Tuning a nanobody against a Cetobacterium FMN-binding domain

The chemical problem at this site is that greasy and charged side chains sit close together. A helical stretch displays proline, alanine and isoleucine among lysines, an arginine and a glutamate, and a neighbouring loop adds another isoleucine beside an aspartate. A binder has to cover the nonpolar parts without stranding the charges.

The target is an FMN-binding domain-containing protein from Cetobacterium, possibly just one domain of it, and the binder is a nanobody. Structures and binding effects here all come from computation, not measurement.

Target sequence: MKKILIFSFLISTLTFSSESIGVGKDDKYGYEIKLKLEKDSNGKIKNIEILEDNTKKSISRKALPKLIAEAKIKNSADIDSIAGATYTSDVFKKALKAALENTK

Starting nanobody: EVQLVESGGGLVQAGGSLRLSCAASGSDSDLIVSRWYRQAPGKQRELVASITFLGSTDYVDSVKGRFTISRDNAENTLYLQMNSLKPEDTAVYYCWDLYYGDGIREYWGQGTQVTVSS

Backbone model:
């Protein structure tokens, strides 16, 4: 009786994600945000890491987490600003738009 | 410290509706995002719906068009309206909030059972 050897080839599906850097600046005050964007293999925003932020920290500490959550849900830089954090919001949106354009 | 308490679960026939509530004890001024999760018997906990501070929402495909997440910021209460319920919606439902305070902190409710009979 021949034993049938079943060779199971484990095909590892590699999940590819992309990373890019975006820098946003305002025109008036020299505020700048630099962020790292990670997208999953479906093109969805997976992670946004703030690398540099020279905006007002008392404002940006509260605003940036909310902006990041909004961008992830909308999968877009075209998001509403946070009331009371207009410059942080604008600079963040510019930085994210730049990062999105860099990753295709 | 934030505490989350779910209510509104129960037994319902297929095609029926339930509205889940999650009351938060604490300020929502630092709220980042709220979510509903569910865990069916023998399965891992899965995300059902999310709502951001600004009111943007997202849903898992299996509940789109049937479930609606909303939040009443004045009452500090998160809701899940569940319509056209199916037996596969049977699970323990958990609310989850993410807050900014002294750091970013997540909070979980204790869960409420939803059982959908055929």
């Amino acid at each position: 009786m021949k034993k049938i050897l079943i060779f199971s080839f484990l095909i590892s599906t590699l999940t590819f994600s992309s990373e890019s850097i975006g820098v946003g600046k305002d025109d008036k005050y020299g505020y700048e945000i630099k962020l790292k964007l990670e997208k999953d293999s479906n093109g969805k925003i997976k992670n946004i890491e703030i690398l540099e932020d020279n905006t007002k920290k008392s404002i940006s500490r509260k605003a940036l987490p909310k902006l990041i959550a909004e961008a992830k849900i909308k999968n877009s830089a075209d998001i509403d600003s946070i009331a009371g954090a207009t410059y942080t919001s604008d600079v963040f949106k510019k930085a994210l738009k730049a990062a999105l354009e860099n990753t295709k | 410290e934030v505490q989350l308490v779910e209510s509104g679960g129960g037994l319902v026939q297929a095609g029926g509706s339930l509205r889940l509530s999650c009351a938060a004890s604490g300020s929502d001024s630092d709220l980042i995002v709220s979510r509903w999760y569910r865990q069916a018997p023998g399965k891992q906990r899965e995300l059902v719906a999310s709502i951001t501070f600004l009111g943007s929402t997202d849903y898992v495909d299996s509940v789109k068009g049937r479930f609606t997440i909303s939040r009443d910021n004045a009452e500090n209460t998160l809701y899940l309206q569940m319509n056209s319920l199916k037996p596969e919606d049977t699970a323990v439902y958990y609310c989850w909030d993410l807050y900014y305070g002294d750091g970013i902190r997540e909070y979980w409710g204790q869960g409420t059972q939803v059982t959908v009979s055929s």

Numbering runs sequentially along each chain and follows no antibody scheme. Every edit is to the nanobody, and each variant is built on and compared with the incumbent, the best design up to that point.

The first variant puts arginine in place of Thr52 and glycine in place of Asp58, both in CDR2. Thr52 hydrogen-bonds to target Glu70, and both residues rest against target Ile73. Predicted binding is much weaker, and no reliable pose emerges. Arginine could pair with a glutamate in principle, but may be too long here, while glycine leaves nothing to cover the isoleucine.

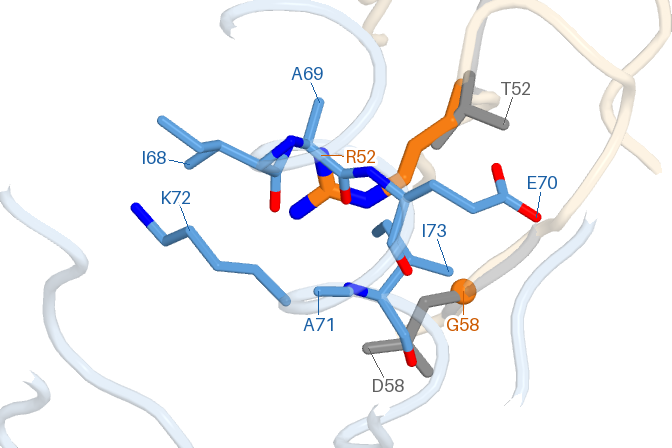
Arg52 and Gly58 near target Glu70 and Ile73, with old side chains gray, new ones orange and target residues blue. These views use one predicted model apiece and draw its polar contacts as dashes; only those that persist from model to model count as bonds in the text.

Next come glycine in place of CDR1's Asp30, which forms a salt bridge with target Lys62, and arginine in place of CDR2's Ser56, which hydrogen-bonds to target Glu70 and lies against Lys74. Predicted affinity falls steeply, and the nanobody cannot be placed with confidence. Losing the ion pair or bringing positive charge beside a lysine could each be responsible.

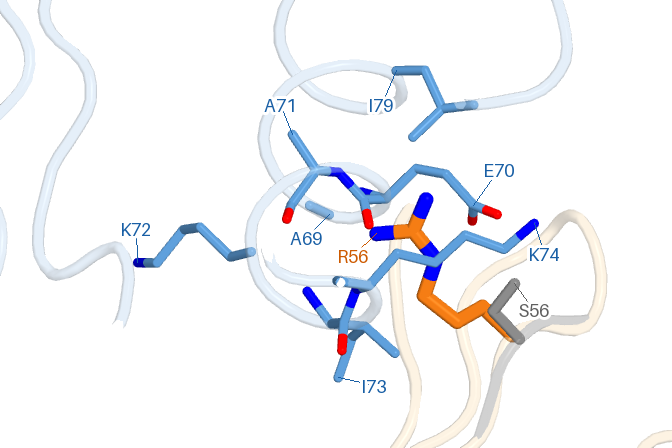
Arginine in place of Ser56, near target Glu70 and Lys74.

Within CDR1, tryptophan goes in place of Leu31, which grazes target Lys66, and methionine in place of Ile32, which sits on target Pro65. The pair is expected to hurt badly. The binding mode becomes uncertain, perhaps because tryptophan is too bulky or because flexible methionine fits the proline ring less snugly than isoleucine.

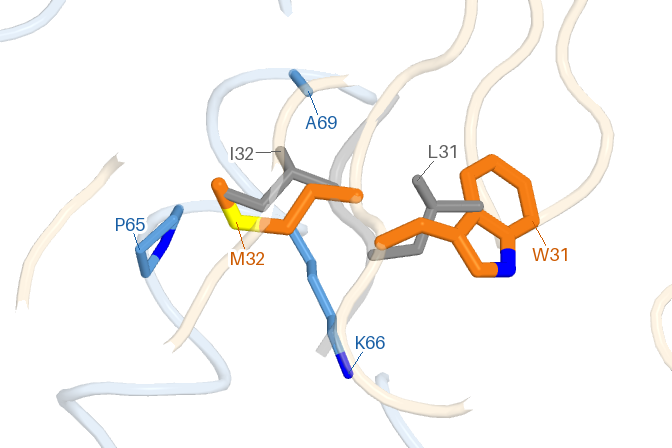
Trp31 and Met32 with target Pro65, Lys66 and Ala69.

Another CDR1 variant has phenylalanine in place of Ile32, the partner of target Pro65, and alanine in place of Val33, which just reaches target Ala69. Predicted binding is greatly reduced, with no trustworthy pose. Both positions stay nonpolar, so shape is the likelier issue: a ring may crowd the helix, and alanine may undersupport the loop.

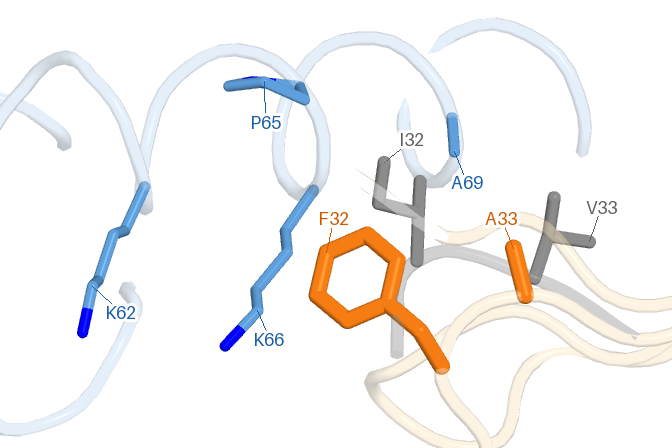
Phe32 and Ala33 near target Pro65 and Ala69.

Now take leucine in place of Val33, with its marginal contact to target Ala69, and methionine in place of Asp58, which leans on target Ile73. Predicted affinity rises, and this becomes the incumbent. Met58 still meets Ile73, plausibly a better match than a carboxylate. Leu33 has no lasting target contact, so any contribution from it is probably indirect.

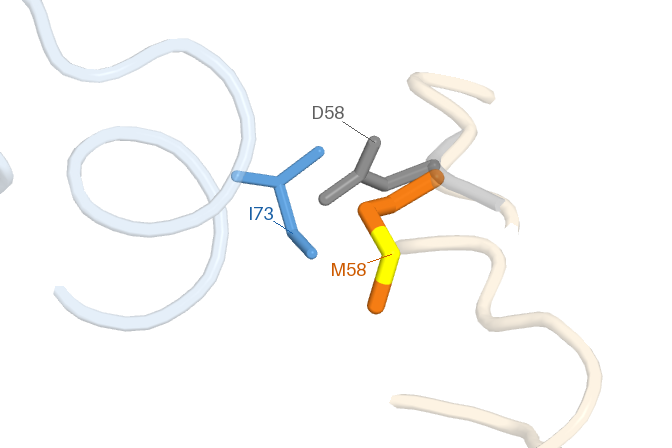
Methionine in place of Asp58, beside target Ile73.

In CDR2, arginine goes in place of Ser50, which brushes target Ile73, and valine in place of Phe53, which in the incumbent contacts target Lys66 and Ile82. Predicted affinity decreases sharply, leaving no dependable pose. Valine probably cannot span helix and loop as the ring does, and arginine brings a large charged group toward a nonpolar spot.

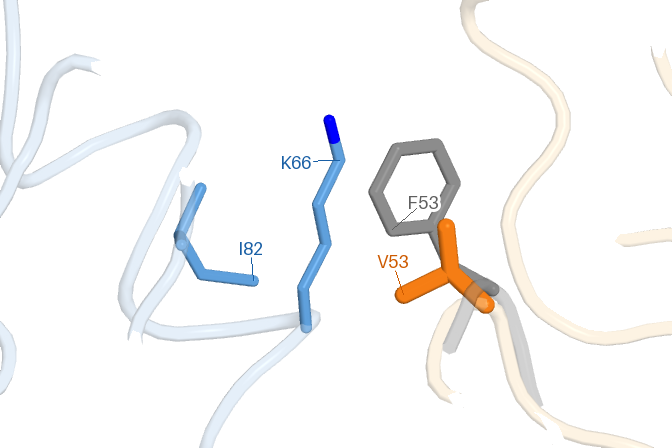
Valine in place of Phe53, with target Lys66 and Ile82.

The following variant restores aspartate in place of Met58, against target Ile73, and adds serine in place of CDR3's Asp102, which has no regular partner on the target. Predicted binding is essentially unchanged, and the incumbent stays. Asp58 contacts Ile73 again and Ser102 stays clear. This hints that Leu33 mattered more than Met58 earlier, although the serine could be masking a loss.

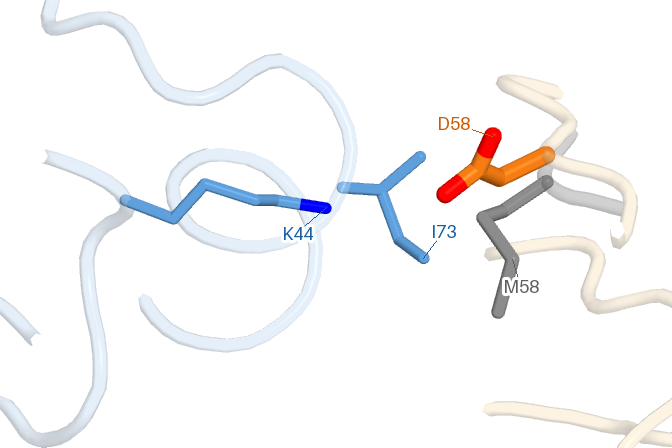
Aspartate in place of Met58, with target Lys44 and Ile73.

Then comes isoleucine in place of Asp30, the salt-bridge partner of target Lys62, with valine in place of CDR3's Ile104, which covers target Pro65. Predicted binding is far weaker. Ile30 only skims target Lys66, and Val104 makes no consistent contact. An ion pair and a nonpolar contact vanish together, and either could account for the drop.

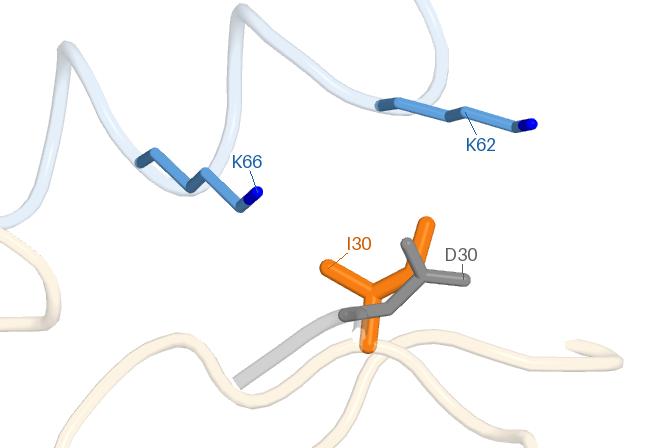
Isoleucine in place of Asp30, near target Lys62 and Lys66.

Consider phenylalanine in place of Leu31, lightly touching target Lys66, and serine in place of CDR3's Tyr100, which hydrogen-bonds to target Arg61 and lies against both it and Lys62. Predicted binding is improved, and both edits carry forward. Phe31 still only grazes Lys66, and Ser100 hardly reaches Lys62. The contacts do not explain the gain, but the tyrosine's interactions appear dispensable.

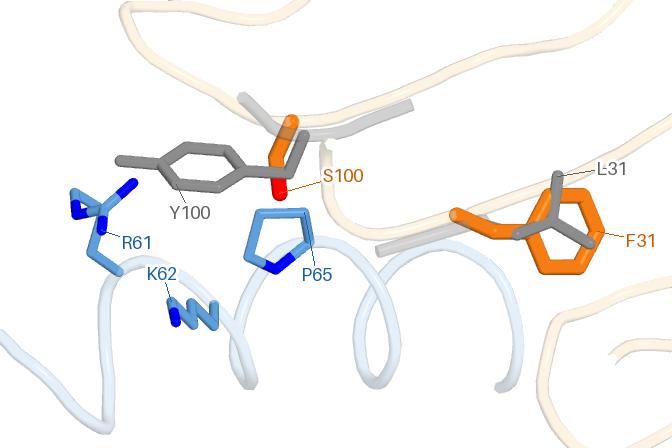
Phe31 and Ser100, with target Arg61, Lys62 and Pro65.

In CDR3, arginine goes in place of Tyr99, which has no stable target contact, and proline in place of Ser100, at the fringe of target Lys62. Predicted affinity increases, making this the incumbent. Arg99 stays off the target and Pro100 remains marginal, so the contacts offer no explanation, though proline might stiffen the loop. Meanwhile the nanobody's Asp30 leaves Lys62 and now pairs with target Lys66.

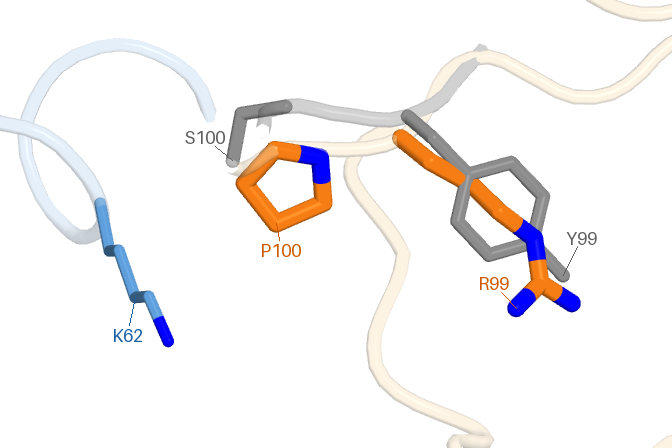
Arg99 and Pro100, with target Lys62.

Next, leucine returns in place of Phe31, which skims target Lys66, alongside glutamate in place of Leu98, a CDR3 residue without a steady partner. This is expected to hurt a great deal. The nanobody shifts: Glu98 forms a salt bridge with target Lys72, binder Leu33 and Thr52 gain helix contacts, and Leu31 loses touch. But Asp30, Phe53 and Leu54 part from target Lys66, Ile82 and Asp80 respectively, which apparently outweighs the gains.

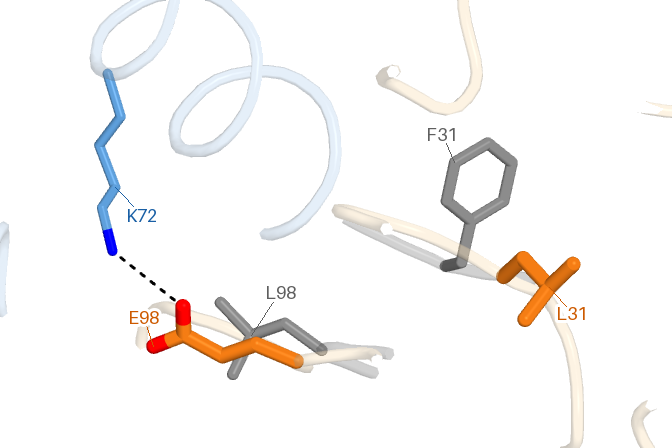
Glu98 and Leu31, with target Lys72.

Back in CDR2, isoleucine goes in place of Leu54, which nestles among target Glu70, Asp80 and Ile82, and glutamate in place of Met58, on target Ile73. Predicted affinity falls a long way, and no convincing pose is found. Since aspartate is tolerated at 58, suspicion leans toward isoleucine's different branching, though the longer glutamate is not cleared.

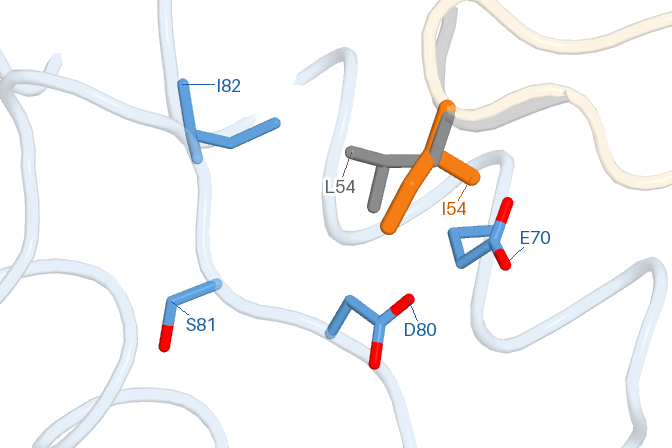
Isoleucine in place of Leu54, with target Glu70, Asp80, Ser81 and Ile82.

Leucine in place of Phe31, at the edge of target Lys66, is now paired with lysine in place of Arg105, a CDR3 residue that does not regularly meet the target. Predicted binding is reduced. Leu31 touches Lys66 just as lightly, and Lys105 stays away, so the contacts give no reason. Both reversions at 31 coincide with losses, which suggests a role for phenylalanine without isolating it.

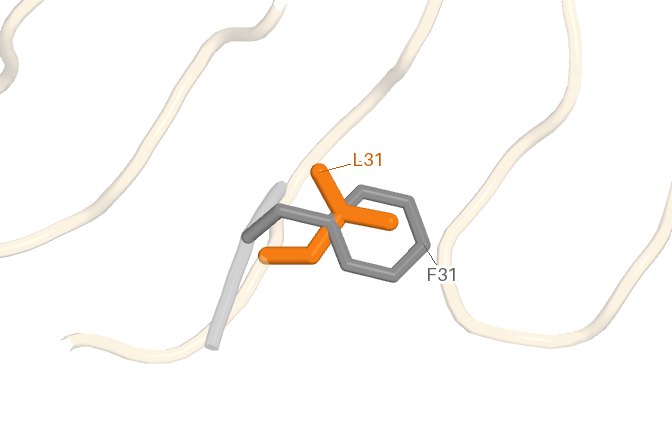
Leucine in place of Phe31, with no target residue near enough to draw.

A further variant has arginine in place of Leu54, against target Glu70, Asp80 and Ile82, and phenylalanine in place of Ser56, which hydrogen-bonds to Glu70 and touches target Lys74. Predicted binding is much weaker. Yet Arg54 gains a salt bridge to Glu70 and hydrogen bonds to the target backbone at Asp80 and Ser81, Phe56 stays on Lys74, and binder Thr52 and Phe53 press against Glu70. Position 54's contact with Ile82 and the serine's hydrogen bond are gone, however, and may be worth more.

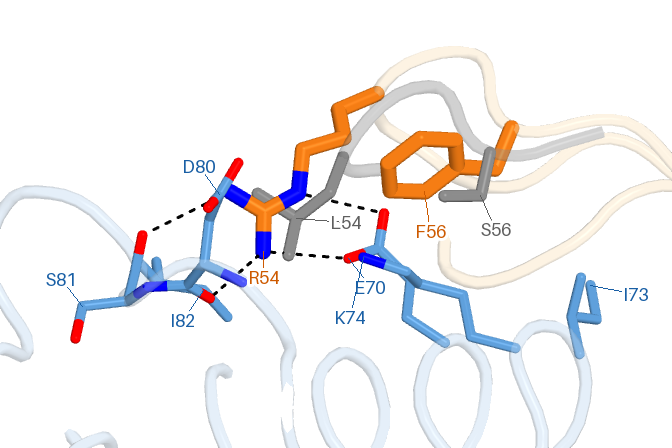
Arg54 and Phe56, with target Glu70, Lys74, Asp80, Ser81 and Ile82.

Now tyrosine goes in place of Asp30, paired with target Lys66, and tryptophan in place of Thr52, which hydrogen-bonds to target Glu70 beside Ile73. Predicted affinity decreases greatly, and the placement is unreliable. Tyrosine cannot supply the negative charge, and an indole is probably too large for the threonine's space.

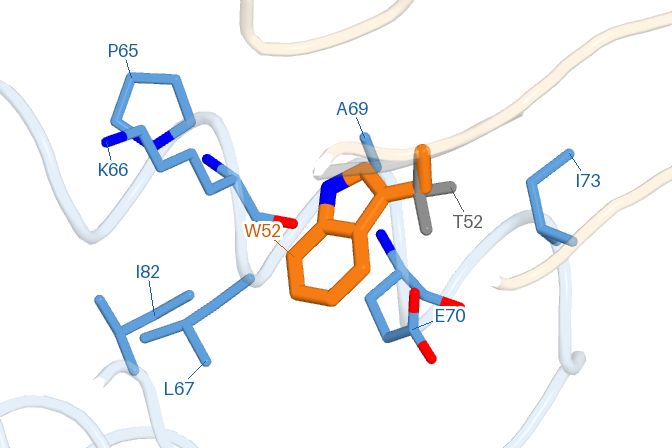
Tryptophan in place of Thr52, near target Ala69, Glu70 and Ile73.

Another pairing is leucine in place of Thr52, on target Glu70 and Ile73, with methionine in place of Ile104, on target Pro65. A large fall in predicted affinity follows, with no well-defined pose. Leucine has no hydroxyl to offer the glutamate, and methionine may cover the proline less well than a branched side chain.

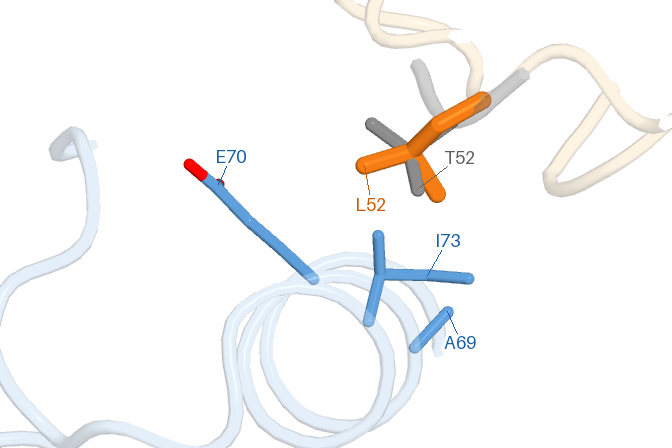
Leucine in place of Thr52, with target Ala69, Glu70 and Ile73.

Both isoleucines on target Pro65 then change: glutamate in place of Ile32, which by now also contacts target Lys66, and leucine in place of Ile104. Predicted binding is severely reduced, and the pose is left in doubt. Despite the nearby lysines, a carboxylate is probably a poor cover for proline, and leucine's altered shape may add to the cost.

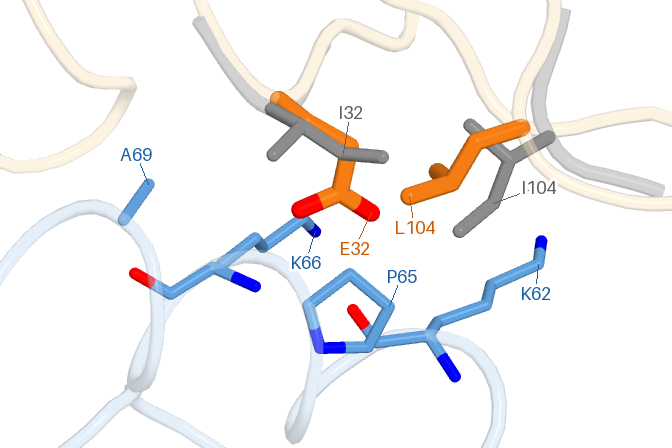
Glu32 and Leu104, with target Lys62, Pro65, Lys66 and Ala69.

Asparagine in place of Asp30, the partner of target Lys66, comes with aspartate in place of Thr52, the hydrogen-bond partner of target Glu70. These edits are expected to hurt substantially, and no credible pose results. Sizes change little, which points to charge: asparagine cannot form a salt bridge, and aspartate would repel the glutamate.

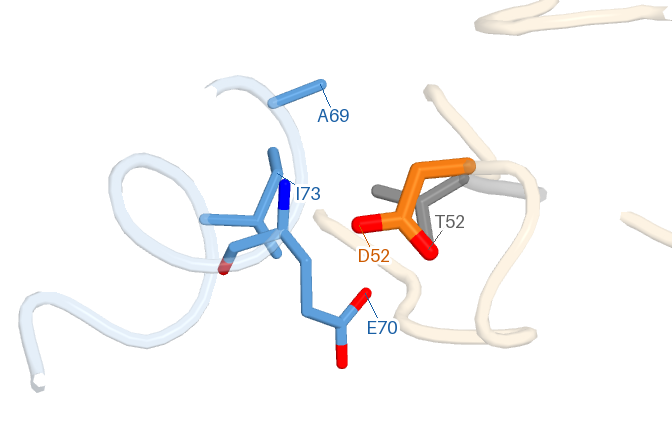
Aspartate in place of Thr52, with target Ala69, Glu70 and Ile73.

The best design overall is the incumbent carrying Phe31, Leu33, Met58, Arg99 and Pro100. Its predicted binding is far stronger than that of the starting nanobody, and its interface is modelled with confidence.

Final nanobody: EVQLVESGGGLVQAGGSLRLSCAASGSDSDFILSRWYRQAPGKQRELVASITFLGSTMYVDSVKGRFTISRDNAENTLYLQMNSLKPEDTAVYYCWDLRPGDGIREYWGQGTQVTVSS

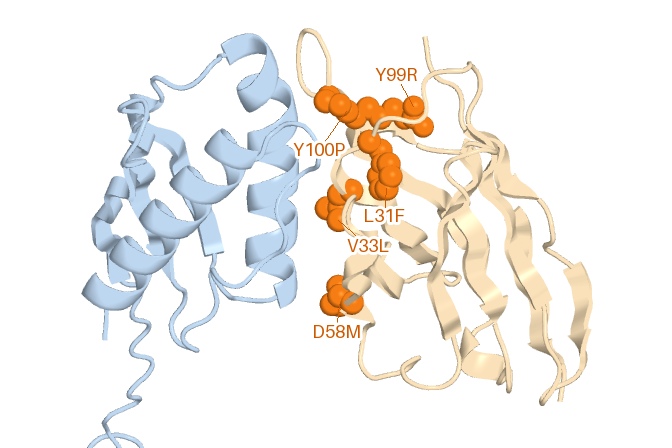
The final complex, with the target pale blue, the nanobody pale orange and the side chains that differ from the start as orange spheres.

So what does this target want? Since edits come in pairs, single-position preferences remain inferences, but the predictions favor keeping the core the nanobody starts with. That means a negative charge at binder position 30 for the target's lysines, finally Lys66, and isoleucines at 32 and 104 over target Pro65. It means small hydroxyl side chains, Thr52 and Ser56, for target Glu70, with Phe53 and Leu54 reaching from the helix to target Ile82. Position 58 covers target Ile73 and accepts methionine or aspartate.

Predicted gains come from around that core, mostly at positions that touch the target lightly or not at all. The predictions argue against removing the charge at 30, putting bulk or charge at 52 or 56, and reshaping the nonpolar residues at 32, 53, 54 and 104, even conservatively. They also disfavor new salt bridges that come at the cost of the existing fit against the target's Ile82 loop.